# Reshaping a minibinder for choline-binding protein A

Target, choline-binding protein A from Lachnospiraceae (possibly a single domain): MFAVVPAFASPEHAKTGNFSWVTTNNSWVAYNEQGGLATGWIKYHDNIYYLNKSGVMKTGWIKEDNNWYYLKEDSGELITNQWVDNYYLDATGKMAKIR

Starting minibinder, 69 residues: QTMKEKIREALKGYSEEEREILKEAAASEDEDLDTDIAKLYEKAEGMAPPADDAAWQEFKKAVREVLGQ

A model of the two together, with the target as the first chain:
Amino acid sequence: MFAVVPAFASPEHAKTGNFSWVTTNNSWVAYNEQGGLATGWIKYHDNIYYLNKSGVMKTGWIKEDNNWYYLKEDSGELITNQWVDNYYLDATGKMAKIR
Amino acid sequence: QTMKEKIREALKGYSEEEREILKEAAASEDEDLDTDIAKLYEKAEGMAPPADDAAWQEFKKAVREVLGQ
């Protein structure tokens, strides 16, 4: 079983894999290829997602390690290189500009 | 309008149960709970949460004060 490596708290270092998704109680949970619960930043296909400490996929504005990120409300995909509300999110998903 | 006045206006759409959840979230240091406060911030200020942590903590304090009245 692969151990979780908490050293990377950013979307840029998301763990890539063939995750398995399960919906429960109107939430999404992801499992890694070893059958363990996925947590933190993950990359599935071409999209990045964030799973909290309970393995639940987050949506909306999240604050992690003193940075704000935005995950689409309907899919949980990280938004990059575009405006959300009054903030521009850069290529790594971090707030980069205000208007 | 003051920050507290904007918070009170935004809270008009919240139930008593939702307000209790926000009160606990505003008092917590758990960043997972900041998502709930961020939704209130967007309603109150009309913009995304501030990148500056001091400004963010000031907003959370104002929420605690409004809900603790």

The site centers on the target's strands, which present the aromatic residues W61, W68 and Y87 beside the positively charged K63. The binder meets them with helix 3, the following loop and helix 4.

All structures and outcomes here come from computation rather than measurement. Each variant makes one or more swaps in the best design so far and is compared with it.

## 1. K39R

The binder's K39, on helix 3, only grazes the target's E73. With K39R, the prediction flags binding as probably looser than in the starting design.

No reliable pose emerges. Arginine keeps the positive charge, and the original contact does not explain the loss.

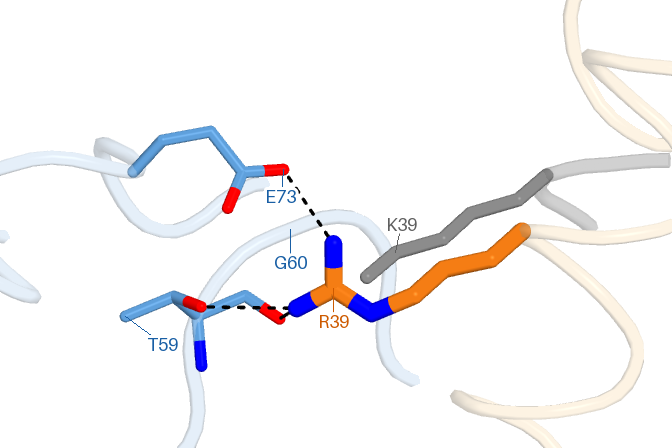
K39R is shown with the old side chain in gray, the new one in orange, and the target's T59, G60 and E73 in blue. Here and below, any dashes link polar atoms that lie close in one sampled model; only those that persist from model to model count as bonds in the text.

## 2. A48W + A51G

In the binder's loop, A48 rests against the target's W61 and Y87, while the backbone of A51 hydrogen-bonds to that same tyrosine. Computationally, the binder carrying A48W + A51G binds less favorably than the starting design.

Its placement is uncertain. Tryptophan may crowd the aromatic rings, or glycine may make the loop too flexible.

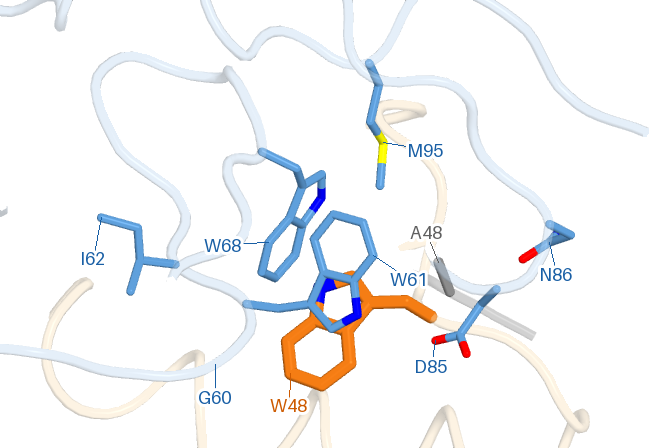
A48W is overlaid on the earlier design's pose, near the target's W61, W68, D85 and N86.

## 3. D30E + E31Y + M47S

The binder's loop residues D30 and M47 brush the target's K53 and N86, respectively. E31, on helix 3, lies against the target's K63 and E64 and hydrogen-bonds to the backbone of D65. Modeled together, these swaps appear to impair binding severely.

The new contacts are unclear. A rigid tyrosine ring may fit poorly where glutamate reached the backbone, but any of the swaps could contribute.

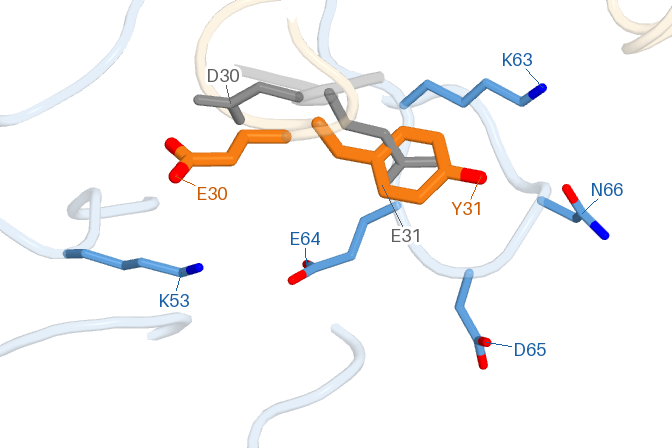
E31Y and D30E are shown with the target's K53, K63, E64 and D65.

## 4. E31S

This swap changes only the binder's E31, neighbor to the target's K63, E64 and D65. Carrying E31S, the predicted complex appears less stable than the starting one.

The binder cannot be placed with confidence. Serine is shorter than glutamate and, in this setting, may give up contacts without making up for them.

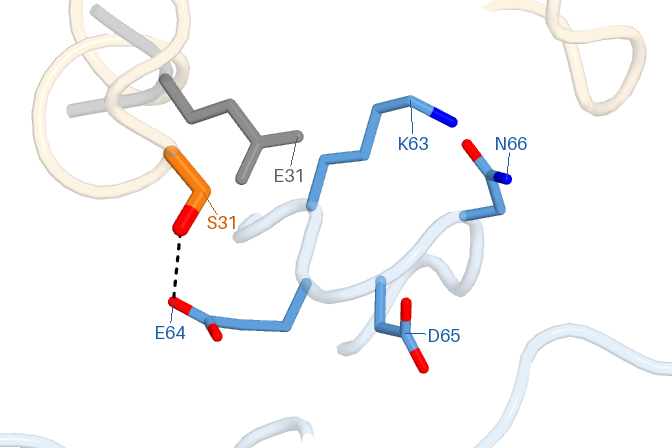
E31S is shown beside the target's K63, E64, D65 and N66.

## 5. E31Y + P50E + A51D

The binder's E31 contacts the target's K63 through D65, while the backbones of its loop residues P50 and A51 hydrogen-bond to the target's W68 and Y87. Owing to these swaps, the modeled complex weakens sharply.

With no trustworthy pose, the cause is a guess. Removing proline may relax the loop, and new negative charges may suit the aromatic surface poorly. E31Y could also contribute.

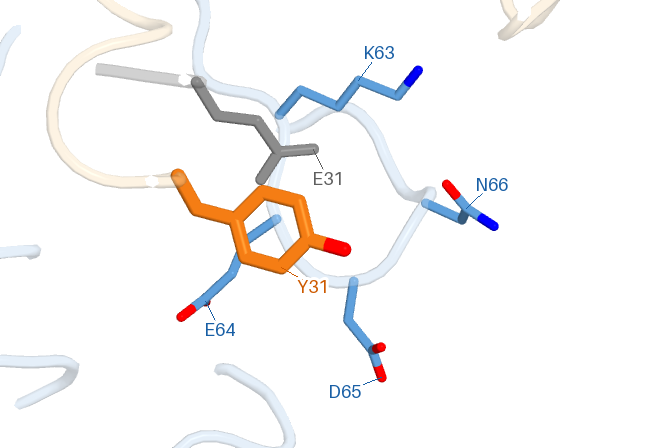
E31Y is shown beside the target's K63, E64, D65 and N66.

## 6. D30Q + K39R

The binder's D30 and K39 make only glancing contact with the target's K53 and E73, respectively. The complex bearing D30Q + K39R is predicted to be much looser than the starting one.

Its geometry is unresolved. The loss exceeds that of K39R alone, suggesting that D30 matters, perhaps through its charge or by shaping the entry into helix 3.

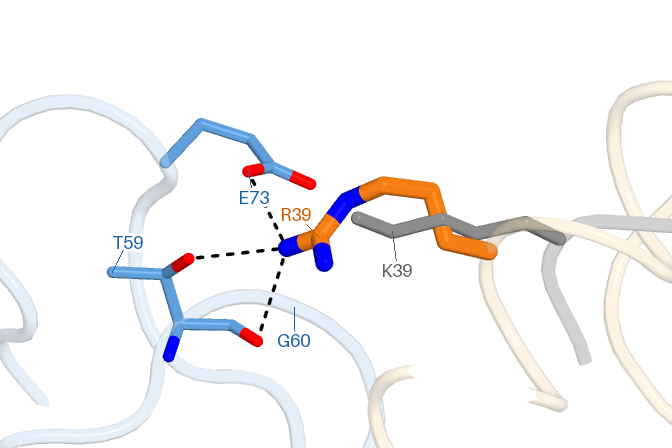
K39R is shown near the target's T59, G60 and E73.

## 7. T35W + W56Y

On helix 3, T35 hydrogen-bonds to the backbone of the target's W61. On helix 4, W56 leans against the target's K63 and W68. The prediction flags this pair of swaps as probably binding far more loosely than the starting design.

No dependable contacts can be assigned. Tryptophan at 35 removes a hydroxyl and adds considerable bulk, while tyrosine at 56 offers less packing surface. Either could hurt.

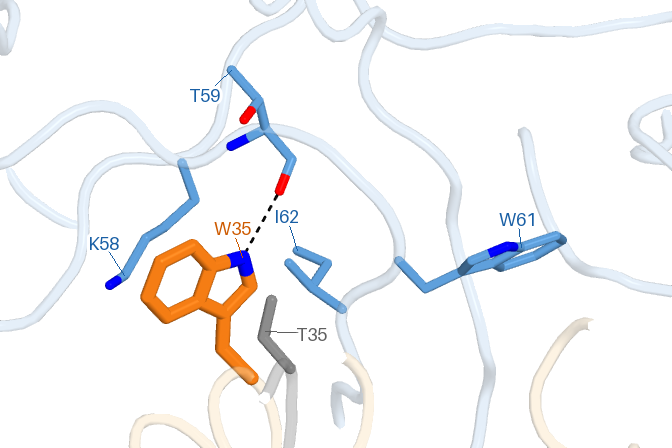
T35W is shown with the target's K58, T59, W61 and I62.

## 8. E31R + D32S + A38V

All three positions lie on helix 3. E31 meets the target's K63 through D65, the backbone of D32 hydrogen-bonds to the target's K58, and A38 nestles against the target's W68. Computationally, this variant binds far less favorably than the starting design.

Its binding mode is uncertain. Arginine might repel the target's K63, serine removes a negative charge near K58, and valine might crowd W68, but these effects cannot be separated.

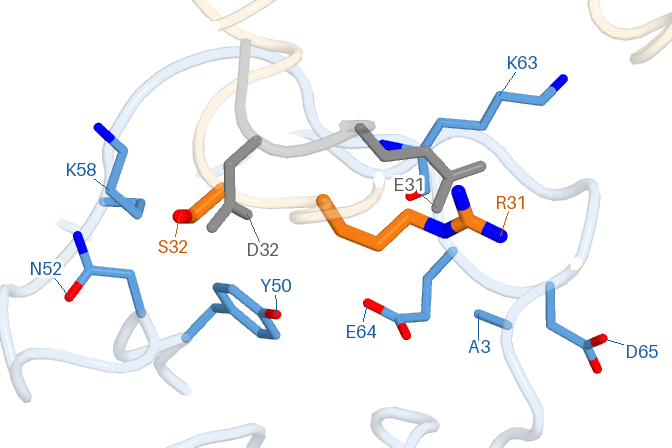
E31R and D32S are shown with the target's N52, K58, K63, E64 and D65.

## 9. E45Y + M47N

E45, on helix 3, has no consistent contact with the target, and the loop's M47 skims the target's N86. What is modeled here is E45Y + M47N, and it appears to enhance binding. Both swaps carry forward into the best design so far.

Y45 still lacks a steady partner, but N47 sits against the target's D85. Elsewhere, the binder's K39 gains a salt bridge to the target's E73, and the backbone of A48 gains a hydrogen bond to the target's D85. The shorter, polar asparagine may help the loop settle, although a contribution from E45Y cannot be excluded.

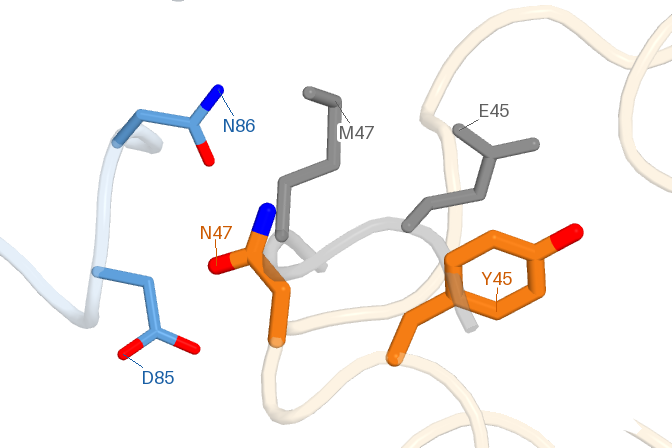
M47N and E45Y are shown with the target's D85 and N86.

## 10. E31S + E42H + D53E

The binder's E31 still meets the target's K63 through D65. E42, on helix 3, touches and hydrogen-bonds to the target's W61 but lies near the like-charged E73. D53, on helix 4, forms a salt bridge with the target's K63. Carrying these swaps, the predicted complex appears more stable than with the best design so far, and all three are kept.

S31 hydrogen-bonds to the backbone of the target's K63, E53 preserves the bridge to that lysine, and H42 hydrogen-bonds to the target's D85. The target's N86 gains contact with the binder's N47 and a hydrogen bond with the A48 backbone, while the binder's K39 loses its salt bridge.

Relieving repulsion at position 42 is a plausible benefit, though it is not isolated. Notice that E31S, unfavorable alone, is tolerated in this company.

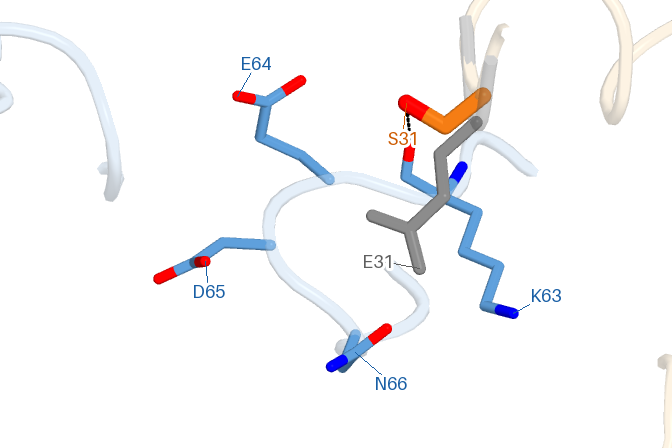
E31S is shown beside the target's K63, E64, D65 and N66.

## 11. D34E + A48L

D34, on helix 3, touches the target's K63. The binder's A48 fits against the target's W61 and Y87, with backbone hydrogen bonds to D85 and N86. Owing to D34E + A48L, the modeled complex weakens greatly.

No convincing arrangement is found. Leucine may be too large for the alanine's space, though the longer acid at 34 may also interfere.

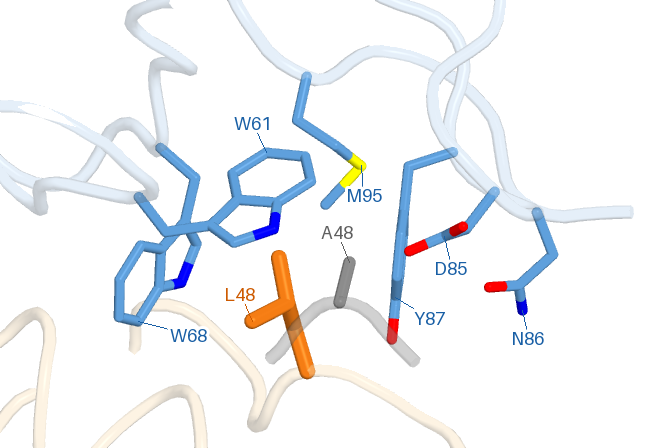
A48L is shown among the target's W61, W68, D85, N86 and Y87.

## 12. K39R

In the best design so far, K39 on helix 3 has no lasting target contact. The complex formed with the K39R binder is predicted to be tighter, and the swap is kept.

R39 hydrogen-bonds to the target's T59 and forms a salt bridge with E73. Arginine's long reach and broad charged tip probably let it engage both. The same swap is unfavorable in variant 1, so its value evidently depends on the swaps adopted since.

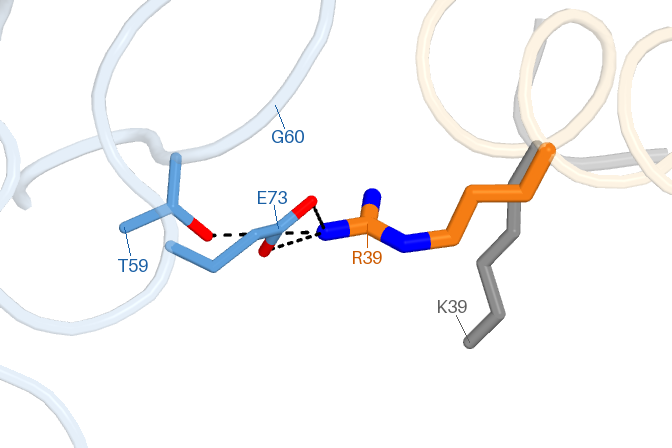
K39R is shown near the target's T59, G60 and E73.

## 13. A48K

The loop's A48 lies against the target's W61 and Y87, its backbone bonded to D85 and N86. The prediction flags A48K as probably far looser in binding than the best design so far.

The pose becomes unreliable. Lysine probably brings too much length to a snug site, along with a charge that is costly to bury.

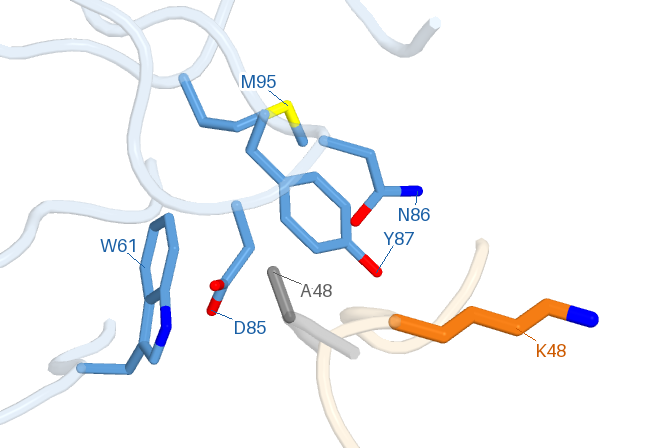
A48K is shown among the target's W61, D85, N86, Y87 and M95.

## 14. A48V

Here the binder's A48, tucked against the target's W61 and Y87, becomes a modestly larger hydrophobic residue. Computationally, the binder carrying A48V binds much less favorably than the best design so far.

Its contacts cannot be read with confidence. Since valine adds no charge, size and branching are the likely problems, either crowding the target or straining the loop's backbone.

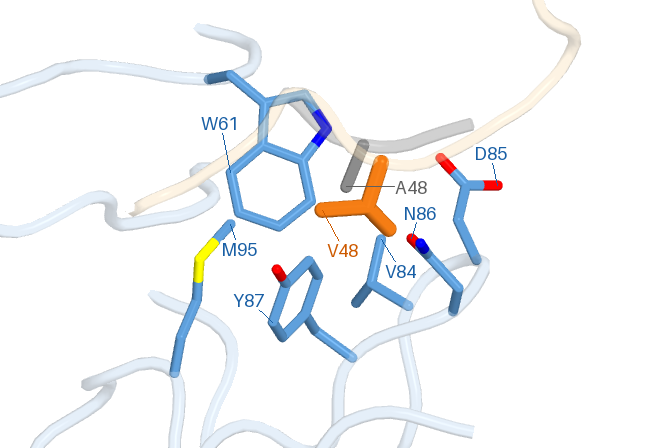
A48V is overlaid on the earlier design's pose, near the target's W61, D85, N86 and Y87.

## 15. D32N

D32, on helix 3, now touches and hydrogen-bonds to the target's N52 and K58, and also forms a salt bridge with that lysine. When D32N is modeled, it appears to impair binding relative to the best design so far.

N32 hydrogen-bonds to the target's Y50 instead, and the binder's T35 loses a hydrogen bond to the target's K58. The binder's S31 gains packing against the target's K63, and N47 gains a hydrogen bond to the target's N86 backbone, but these apparently do not compensate. Asparagine is nearly the same size as aspartate, so the missing charge is the likely cause.

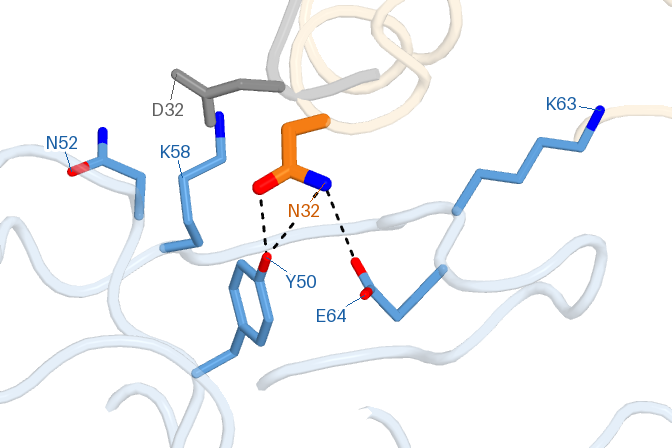
D32N is shown with the target's Y50, N52, K58 and K63.

## 16. D32N + P50W

The binder's D32 engages the target's N52 and K58, while the backbone of the loop's P50 hydrogen-bonds to the target's W68. Carrying D32N + P50W, the predicted complex appears far less stable than with the best design so far.

No clear pose results. The loss exceeds that of D32N alone, suggesting an added cost from exchanging a shape-restricting proline for bulky tryptophan.

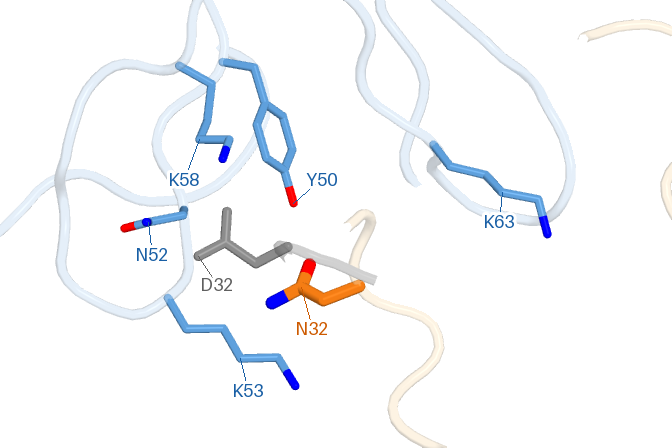
D32N is overlaid on the earlier design's pose, near the target's Y50, N52, K53 and K58.

## 17. R39D + P49R

The binder's R39 bonds to the target's T59 and E73, and the loop's P49 rests on the target's W61 and W68. Owing to R39D + P49R, the modeled complex weakens drastically.

The new interface is uncertain, and both swaps are suspect. Aspartate could repel the target's E73, while arginine replaces a compact ring well suited to aromatic faces.

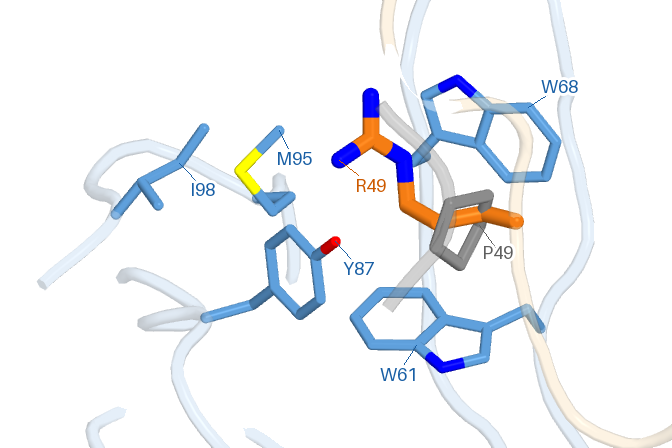
P49R is shown among the target's W61, W68, Y87 and M95.

## 18. H42N + A48Q + E53D

The binder's H42 hydrogen-bonds to the target's D85, A48 meets the target's W61 and D85 through Y87, and E53 pairs with the target's K63. The complex bearing these swaps is predicted to be much looser than with the best design so far.

Its structure remains in doubt. Crowding by glutamine would match the other results at position 48, but H42N and E53D may share the blame.

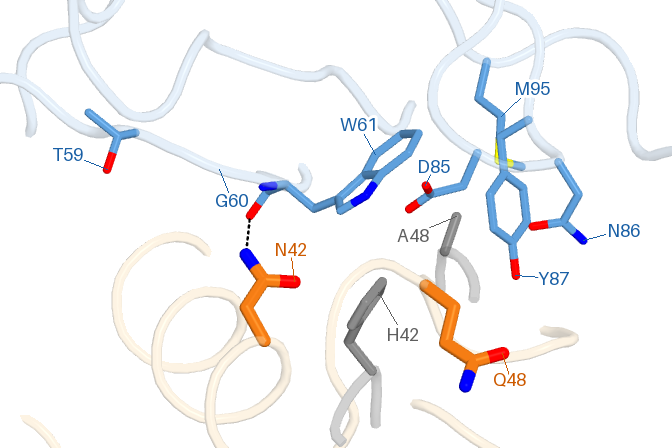
A48Q and H42N are shown with the target's W61, D85, N86 and Y87.

## What this target wants from a binder

The overall best is variant 12, which carries E31S + K39R + E42H + E45Y + M47N + D53E. It has a confidently modeled interface and is predicted to bind far better than the starting design.

Final sequence: QTMKEKIREALKGYSEEEREILKEAAASEDSDLDTDIARLYHKAYGNAPPADEAAWQEFKKAVREVLGQ

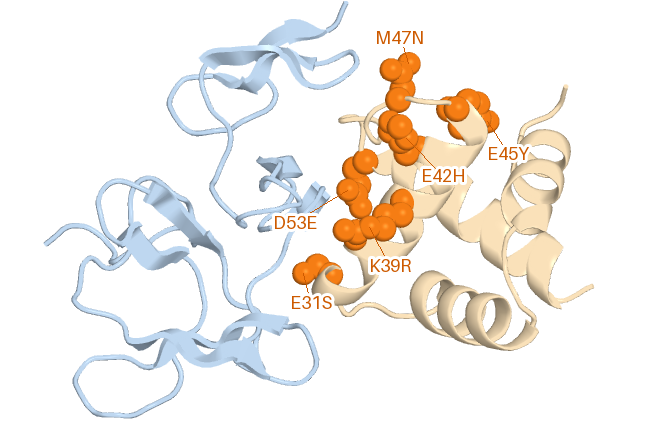
The final complex shows the target in pale blue and the binder in pale orange, with side chains that differ from the start as orange spheres.

At the center, the predictions favor a close fit to the target's W61, W68 and Y87. The binder supplies it through the compact A38, A48 and P49, the broad ring of W56, and backbone hydrogen bonds from A48, P50 and A51. The clearest preference is for alanine at 48, since every variant that enlarges it fares worse.

Around that center, they favor complementary polar side chains: an acid at binder position 32 for the target's K58, another at 53 for K63, and arginine at 39 for T59 and E73. The binder's S31 and T35 offer small hydroxyl side chains to the target's backbone, while its H42 and N47 meet the target's D85 and N86. Several of these choices are tested only in groups, and S31 and R39 are each unfavorable alone in the starting design.

The predictions argue against adding bulk at binder position 48 or neutralizing D32. More tentatively, because the evidence comes from combined swaps, they also disfavor replacing the loop prolines, changing D30, or putting large aromatic residues at 31 or 35.